The binder covers a largely helical surface of its target, a type II toxin-antitoxin system VapC family toxin from Candidatus Planktophila dulcis, where hydrophobic side chains lie among polar loops and basic residues. All structures and outcomes here are computed rather than measured, so read every effect on binding as a prediction.

Target sequence: MATIVLDTSVLIALLKSGDTHHQSAVKATSVRNEYLISAVTLGEALISAFRINEQSGRRRHQLIAKVVSQIVPIDEEIAIHAAQIRAEKNLSLADALISATSYKKKAQLWSCDRDLVKSHRSAVLI

Starting binder, a 63-residue minibinder: QTLSEAKAYKPKLERLELNILEVIHKLQDPNISKKERKKLKKELKKLVKEAKKVEEKIKKEEQ

This is the structural model for those sequences.
Amino acid sequence: MATIVLDTSVLIALLKSGDTHHQSAVKATSVRNEYLISAVTLGEALISAFRINEQSGRRRHQLIAKVVSQIVPIDEEIAIHAAQIRAEKNLSLADALISATSYKKKAQLWSCDRDLVKSHRSAVLI
Amino acid sequence: QTLSEAKAYKPKLERLELNILEVIHKLQDPNISKKERKKLKKELKKLVKEAKKVEEKIKKEEQ
């Protein structure tokens, strides 16, 4: 049993059956592990649901909270570390925050994004 | 009230996607038996297949 941070791409793939990576994400998360996401991933994953209406956004939030064991807040330590990562690796701020969260939790990072996987020391491509 | 067949596909897809997440959640329980775990994984594969079929029907009708 490991501690895993799912990035936004993996979480979206898990939630949406039409996503190219859906089957891979479902198979990977069928293994018993501790699955975490960053609060920034929560925000990114909820945008499309809130665009439908308020209830859809609230429902997706409830589903995500059921599937992951923790939604990790962005605290000062994570924010500072993300800035250092972005300054060095030219990642988006969201990706840098997710990477910093993964380091803080001593978690393996799962992503469908090759650039993020290459930039992060302990990452797996989904 | 009677829903058209086209209107039924999107709610059906949503229910399938919910059921997939529910099975993933159940698979995280350390106390389920090996027999139940195998049953849940089989159900998960069936749900993913069914969701793909419904997704394809929705794509056709939105063209």

The binder's first helix lays L21 against target L14, L15, L63 and V67, with polar contacts to target S17 on one side and K66 and the T29 to N33 stretch on the other. Its second helix meets target V26 and G18. Each candidate mutates the parent sequence, meaning the best binder so far, and is compared with it.

## Candidate 1: E55R

E55R in the binder, when compared with the parent sequence, produces tighter predicted binding. In the second helix, E55 rests against target G18, and arginine keeps that contact while also reaching target S17. The gain may come from the longer reach or from removing a negative charge near the binder's own E17. E55R is carried forward.

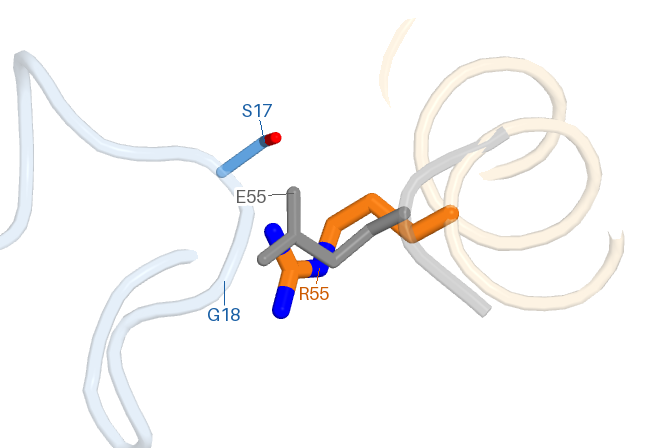
E55R beside target S17 and G18, with the old side chain in gray, the new one in orange and target residues in blue. Dashes in these pictures mark polar contacts in a single prediction; the discussion ignores those that don't recur across predictions.

## Candidate 2: I20L

The I20L variant is predicted to bind more weakly than the parent sequence. In the first helix, I20 lies against target V26, and leucine touches both V26 and H22. The added contact does not explain the loss, though isoleucine's branching near the backbone may simply fit better. I20 stays.

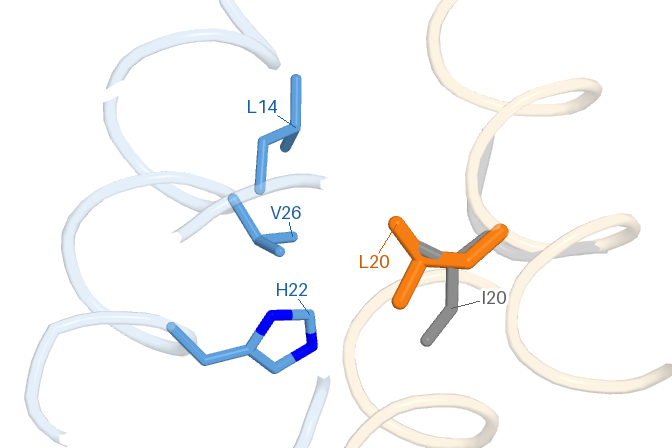
I20L with target L14, H22 and V26.

## Candidate 3: L13F/L27Q/L44V/V48I

L13F/L27Q/L44V/V48I likely makes a far poorer binder than the parent sequence. The mutated positions keep their partners: 13 skims target S17, 27 meets S30, 44 meets V26, and 48 adds H22 to Q23 and V26. Elsewhere, however, binder I20 loses target V26 and binder R55 no longer rests against S17. Resizing the side chains around V26 may shift the helices, but no single mutation can be blamed. The set is dropped.

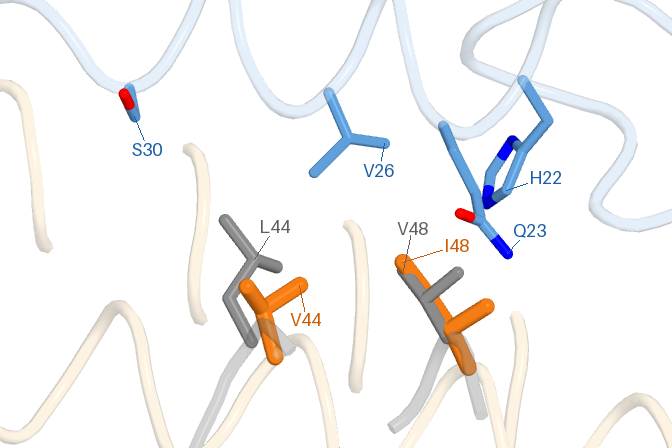
V48I and L44V with target H22, Q23, V26 and S30.

## Candidate 4: L21N/E22D/D29W/L44Y

The binder with L21N/E22D/D29W/L44Y is a much weaker predicted hit than the parent sequence. It cannot be placed reliably on the target, so only the old contacts offer clues. Asparagine puts a polar amide where L21 meets the hydrophobic patch, and aspartate shortens the side chain that forms a salt bridge with target K66. Bulky aromatics also replace L44, against target V26, and loop residue D29, near R32. Any of these could contribute, and none is kept.

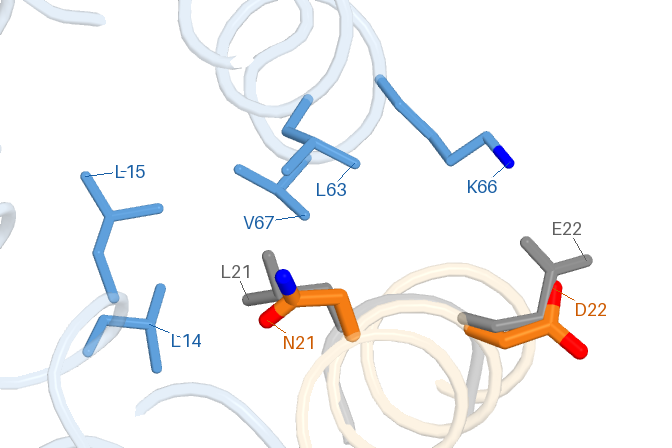
L21N and E22D laid onto the parent's pose, with target L14, L15, L63, K66 and V67.

## Candidate 5: L21E/E22Q/L27W/D29R

When L21E/E22Q/L27W/D29R is introduced into the parent sequence, predicted binding declines sharply. Again the pose is uncertain. In the parent's arrangement, E21 would bury a charge among the target's leucines, and Q22 would lack the charge that pairs with target K66. W27 adds bulk by target S30, while R29 brings a positive charge near target R32. These are plausible costs that cannot be separated, and the parent stands.

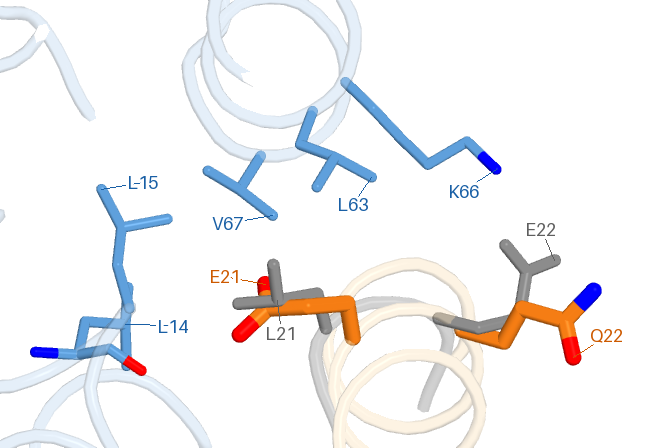
L21E and E22Q laid onto the parent's pose, with target L14, L15, L63, K66 and V67.

## Candidate 6: E17I/L18R/E22Y/H25F

E17I/L18R/E22Y/H25F is likely, relative to the parent sequence, highly detrimental to binding. No dependable complex emerges. In the parent, E17 hydrogen bonds to target S17, E22 pairs with target K66, and H25 hydrogen bonds to the K66 backbone. Their replacements give up that chemistry, while L18R places a charge near target L63. The combination is dropped, suggesting that greasier side chains are no automatic substitute for polar partners.

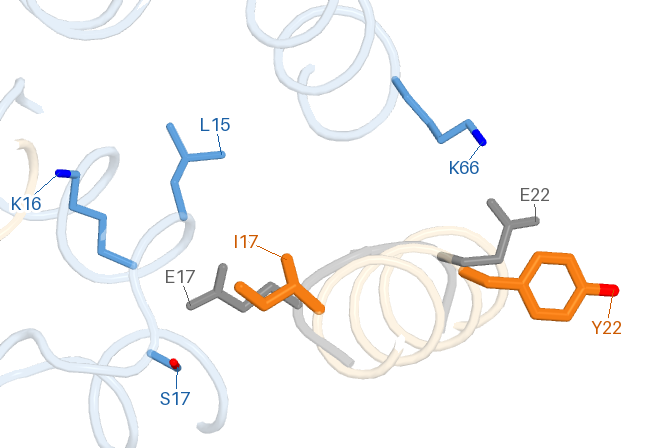
E17I and E22Y laid onto the parent's pose, with target L15, K16, S17 and K66.

## Candidate 7: L21M/L44M

L21M/L44M produces looser predicted binding than the parent sequence. M21 still meets target L14, L15, L63 and V67, and M44 still meets V26, but binder I20 and V48 both lose contact with V26. Methionine is longer and more flexible than leucine, so the pair may seat the helices less snugly despite being hydrophobic. Both leucines stay.

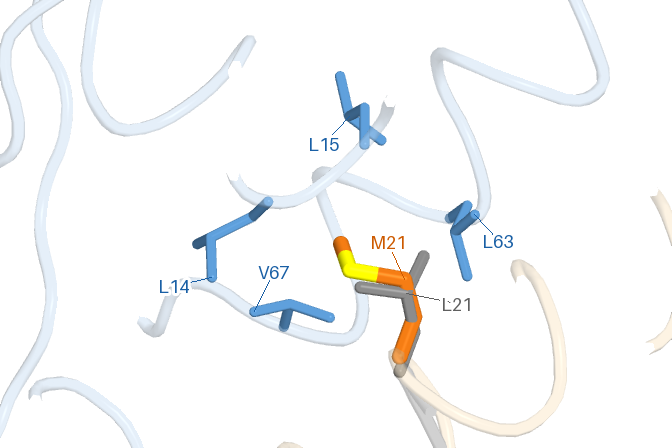
L21M with target L14, L15, L63 and V67.

## Candidate 8: L13Y/Q28Y

Set against the parent sequence, the L13Y/Q28Y variant is expected to bind more weakly. L13 only grazes target S17, whereas Y13 hydrogen bonds to it and to the G18 backbone. At the end of the first helix, Y28 spreads over target V31, R32, Y35 and V67. It keeps the backbone bonds to T29 and R32 but loses those Q28 makes to V31 and N33.

Meanwhile, binder L21 loses target V67, K41 loses S30, and R55 no longer rests against S17. The large rings may gain their contacts by displacing others. Neither is kept.

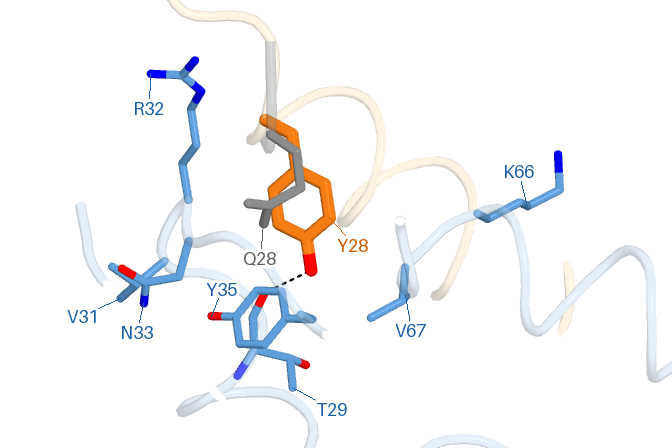
Q28Y with target T29, V31, R32, N33, Y35, K66 and V67.

## Candidate 9: L21I/Q28H

L21I/Q28H likely makes a better binder than the parent sequence. I21 retains target L14, L15, L63 and V67 and adds K66. H28 keeps the hydrogen bond to the target T29 backbone and the contact with Y35, and now reaches V67. Bonds to the V31, R32 and N33 backbone drop away in this model, as does binder K41's contact with target S30.

Unlike the previous candidate, this one has both positions touching V67, so a closer fit may outweigh the lost bonds. The two mutations share the credit and are carried forward.

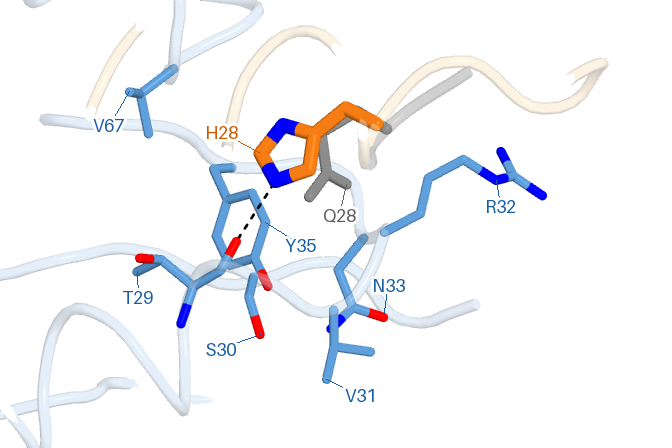
Q28H with target T29, S30, V31, R32, N33, Y35 and V67.

## Candidate 10: K41Q/A51G/K52M/R55A

The binder with K41Q/A51G/K52M/R55A is a stronger predicted hit than the parent sequence. All these mutations lie in the second helix. Position 41 is off the target before and after, and 51 only brushes target S17. K52 has no lasting partner, but M52 settles against target H22, whose ring suits a nonpolar neighbor.

A55 still touches target S17 but gives up the G18 contact and the S17 hydrogen bonds that R55 makes in the parent. Binder E17 also loses its contacts with the S17 side chain, and I24 loses target V26. The new H22 contact or the reduced positive charge may compensate, though neither is tested alone. Evidently arginine is not essential at 55. The whole set is carried forward.

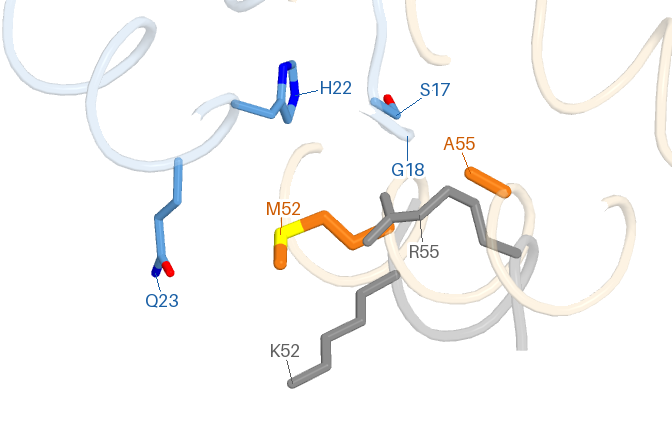
R55A and K52M with target S17, G18, H22 and Q23.

## Candidate 11: E14A/L18F/I24S/A55R

When E14A/L18F/I24S/A55R enters the parent sequence, predicted binding falls steeply. The variant finds no convincing placement. E14A removes an acid near target R59, L18F enlarges the side chain against L63, and I24S puts a small polar group where isoleucine lightly touches target L14, V26 and V67, among others. Arginine at 55, beside target S17, was favorable earlier, so suspicion falls more on the other mutations. All are dropped.

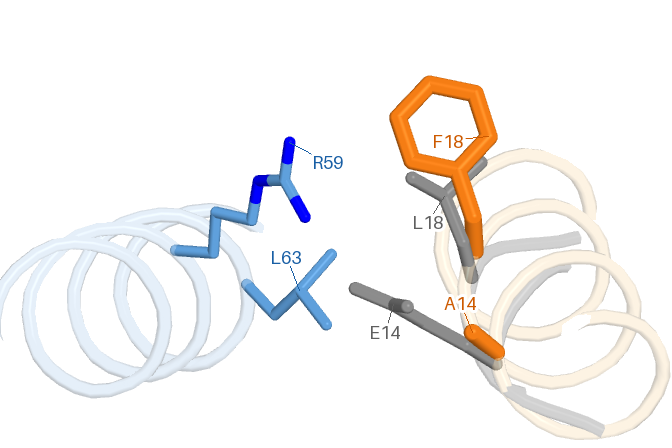
L18F and E14A laid onto the parent's pose, with target R59 and L63.

## Candidate 12: Q1Y/P11A/H25K/D29S

Q1Y/P11A/H25K/D29S is likely neutral for binding relative to the parent sequence. Positions 1 and 11 lie away from the target, and 29 barely reaches target R32 with either side chain. H25K trades contact with target K66 and a hydrogen bond to its backbone for a close approach of like charges. That looks costly, and the contacts do not explain why no penalty appears. The parent is retained.

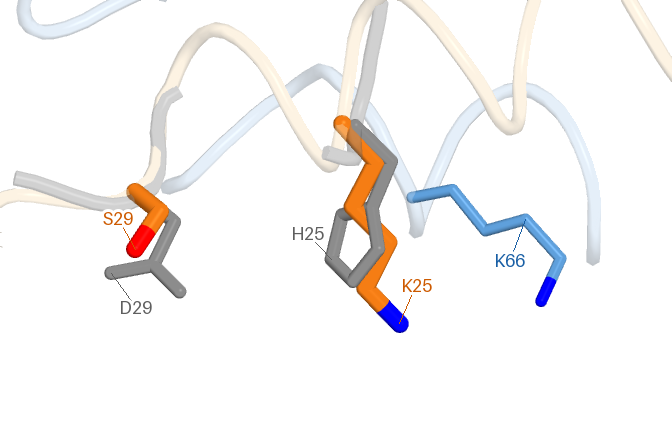
H25K and D29S with target K66.

## Candidate 13: L18A

L18A produces predicted binding about equivalent to that of the parent sequence. Leucine and alanine both touch target L63 from the first helix, which suggests that the extra bulk adds little here. With no gain, L18 stays.

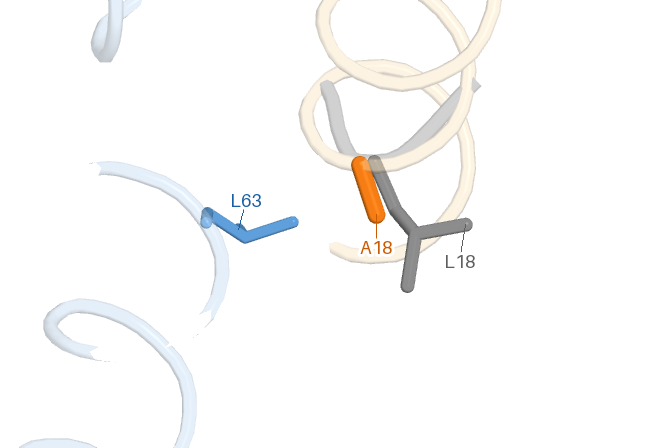
L18A with target L63.

## Candidate 14: N19D

The N19D variant and the parent sequence are predicted to bind about the same. Although position 19 lies between interface residues in the first helix, neither side chain engages the target, so the new charge has no evident partner. N19 stays.

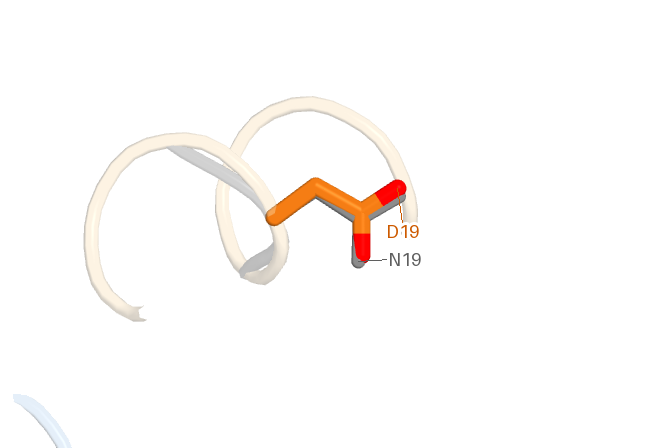
N19D, with no target residue close enough to be drawn.

## Candidate 15: E17A/L18I/I21E/A55Q

E17A/L18I/I21E/A55Q likely makes a much poorer binder than the parent sequence. Its position on the target is unresolved. I21E would put a charge into the hydrophobic patch, and E17A removes the side chain that hydrogen bonds to the target S17 backbone. L18I and A55Q alter the contacts with target L63 and S17. Every candidate with a polar residue at 21 has fared badly, making I21E a reasonable suspect, though it is never tested alone. The set is dropped.

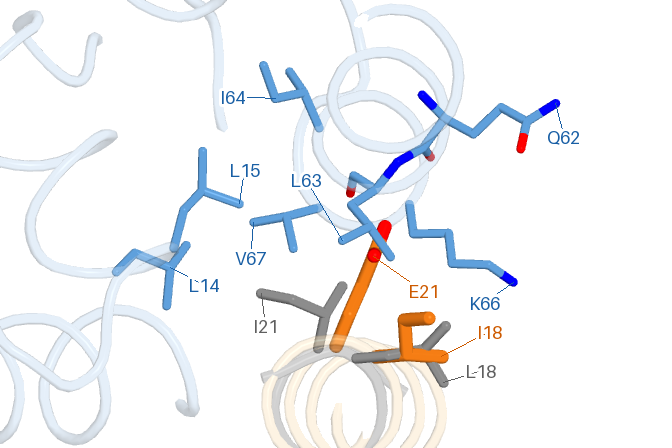
I21E and L18I laid onto the parent's pose, with target L14, L15, Q62, L63, I64, K66 and V67.

## Candidate 16: K7R/E43K

The binder with K7R/E43K is a predicted hit comparable to the parent sequence. Neither position 7 in the first helix nor 43 in the second holds a contact with the target, before or after, which probably explains why even a charge reversal goes unnoticed. The parent is retained.

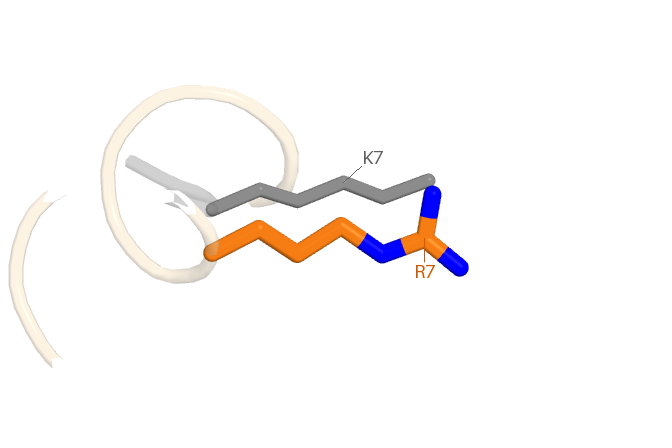
K7R, with no target residue close enough to be drawn.

## What this target asks of a binder

The best design is candidate 10, which differs from the start by L21I/Q28H/K41Q/A51G/K52M/E55A. It is predicted to bind far better than the starting binder, with a confidently modeled interface.

Final binder: QTLSEAKAYKPKLERLELNIIEVIHKLHDPNISKKERKKLQKELKKLVKEGMKVAEKIKKEEQ

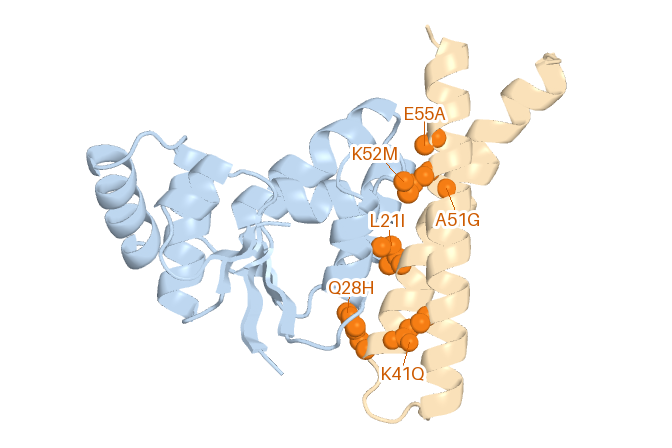
The final complex, with the target in pale blue, the binder in pale orange and side chains that differ from the start as orange spheres.

The predictions favor a branched hydrophobic residue at binder position 21, with isoleucine in the best design, against target L14, L15, L63 and V67. Around target V26 they favor keeping I20, L44 and V48, where even conservative swaps accompany weaker predicted binding. In the final model, binder M52 covers target H22, and a small A55 suffices beside S17.

Polar contacts frame this center. Binder E17 hydrogen bonds to the target S17 backbone, and E22 forms a salt bridge with K66. Both are worth keeping, although they are only ever replaced alongside other mutations. Binder H28 combines hydrogen bonding to the target T29 and V31 backbone with ring contacts to R32 and Y35, and neighboring P30 also rests on R32. H25 engages target K66 but appears more tolerant of change, as does L18 against target L63.

The predictions argue against polar or charged residues at 21, against stripping the polar partners of target S17 and K66 together, and against bulky additions that disturb existing contacts. Mutations confined to positions off the interface make little predicted difference.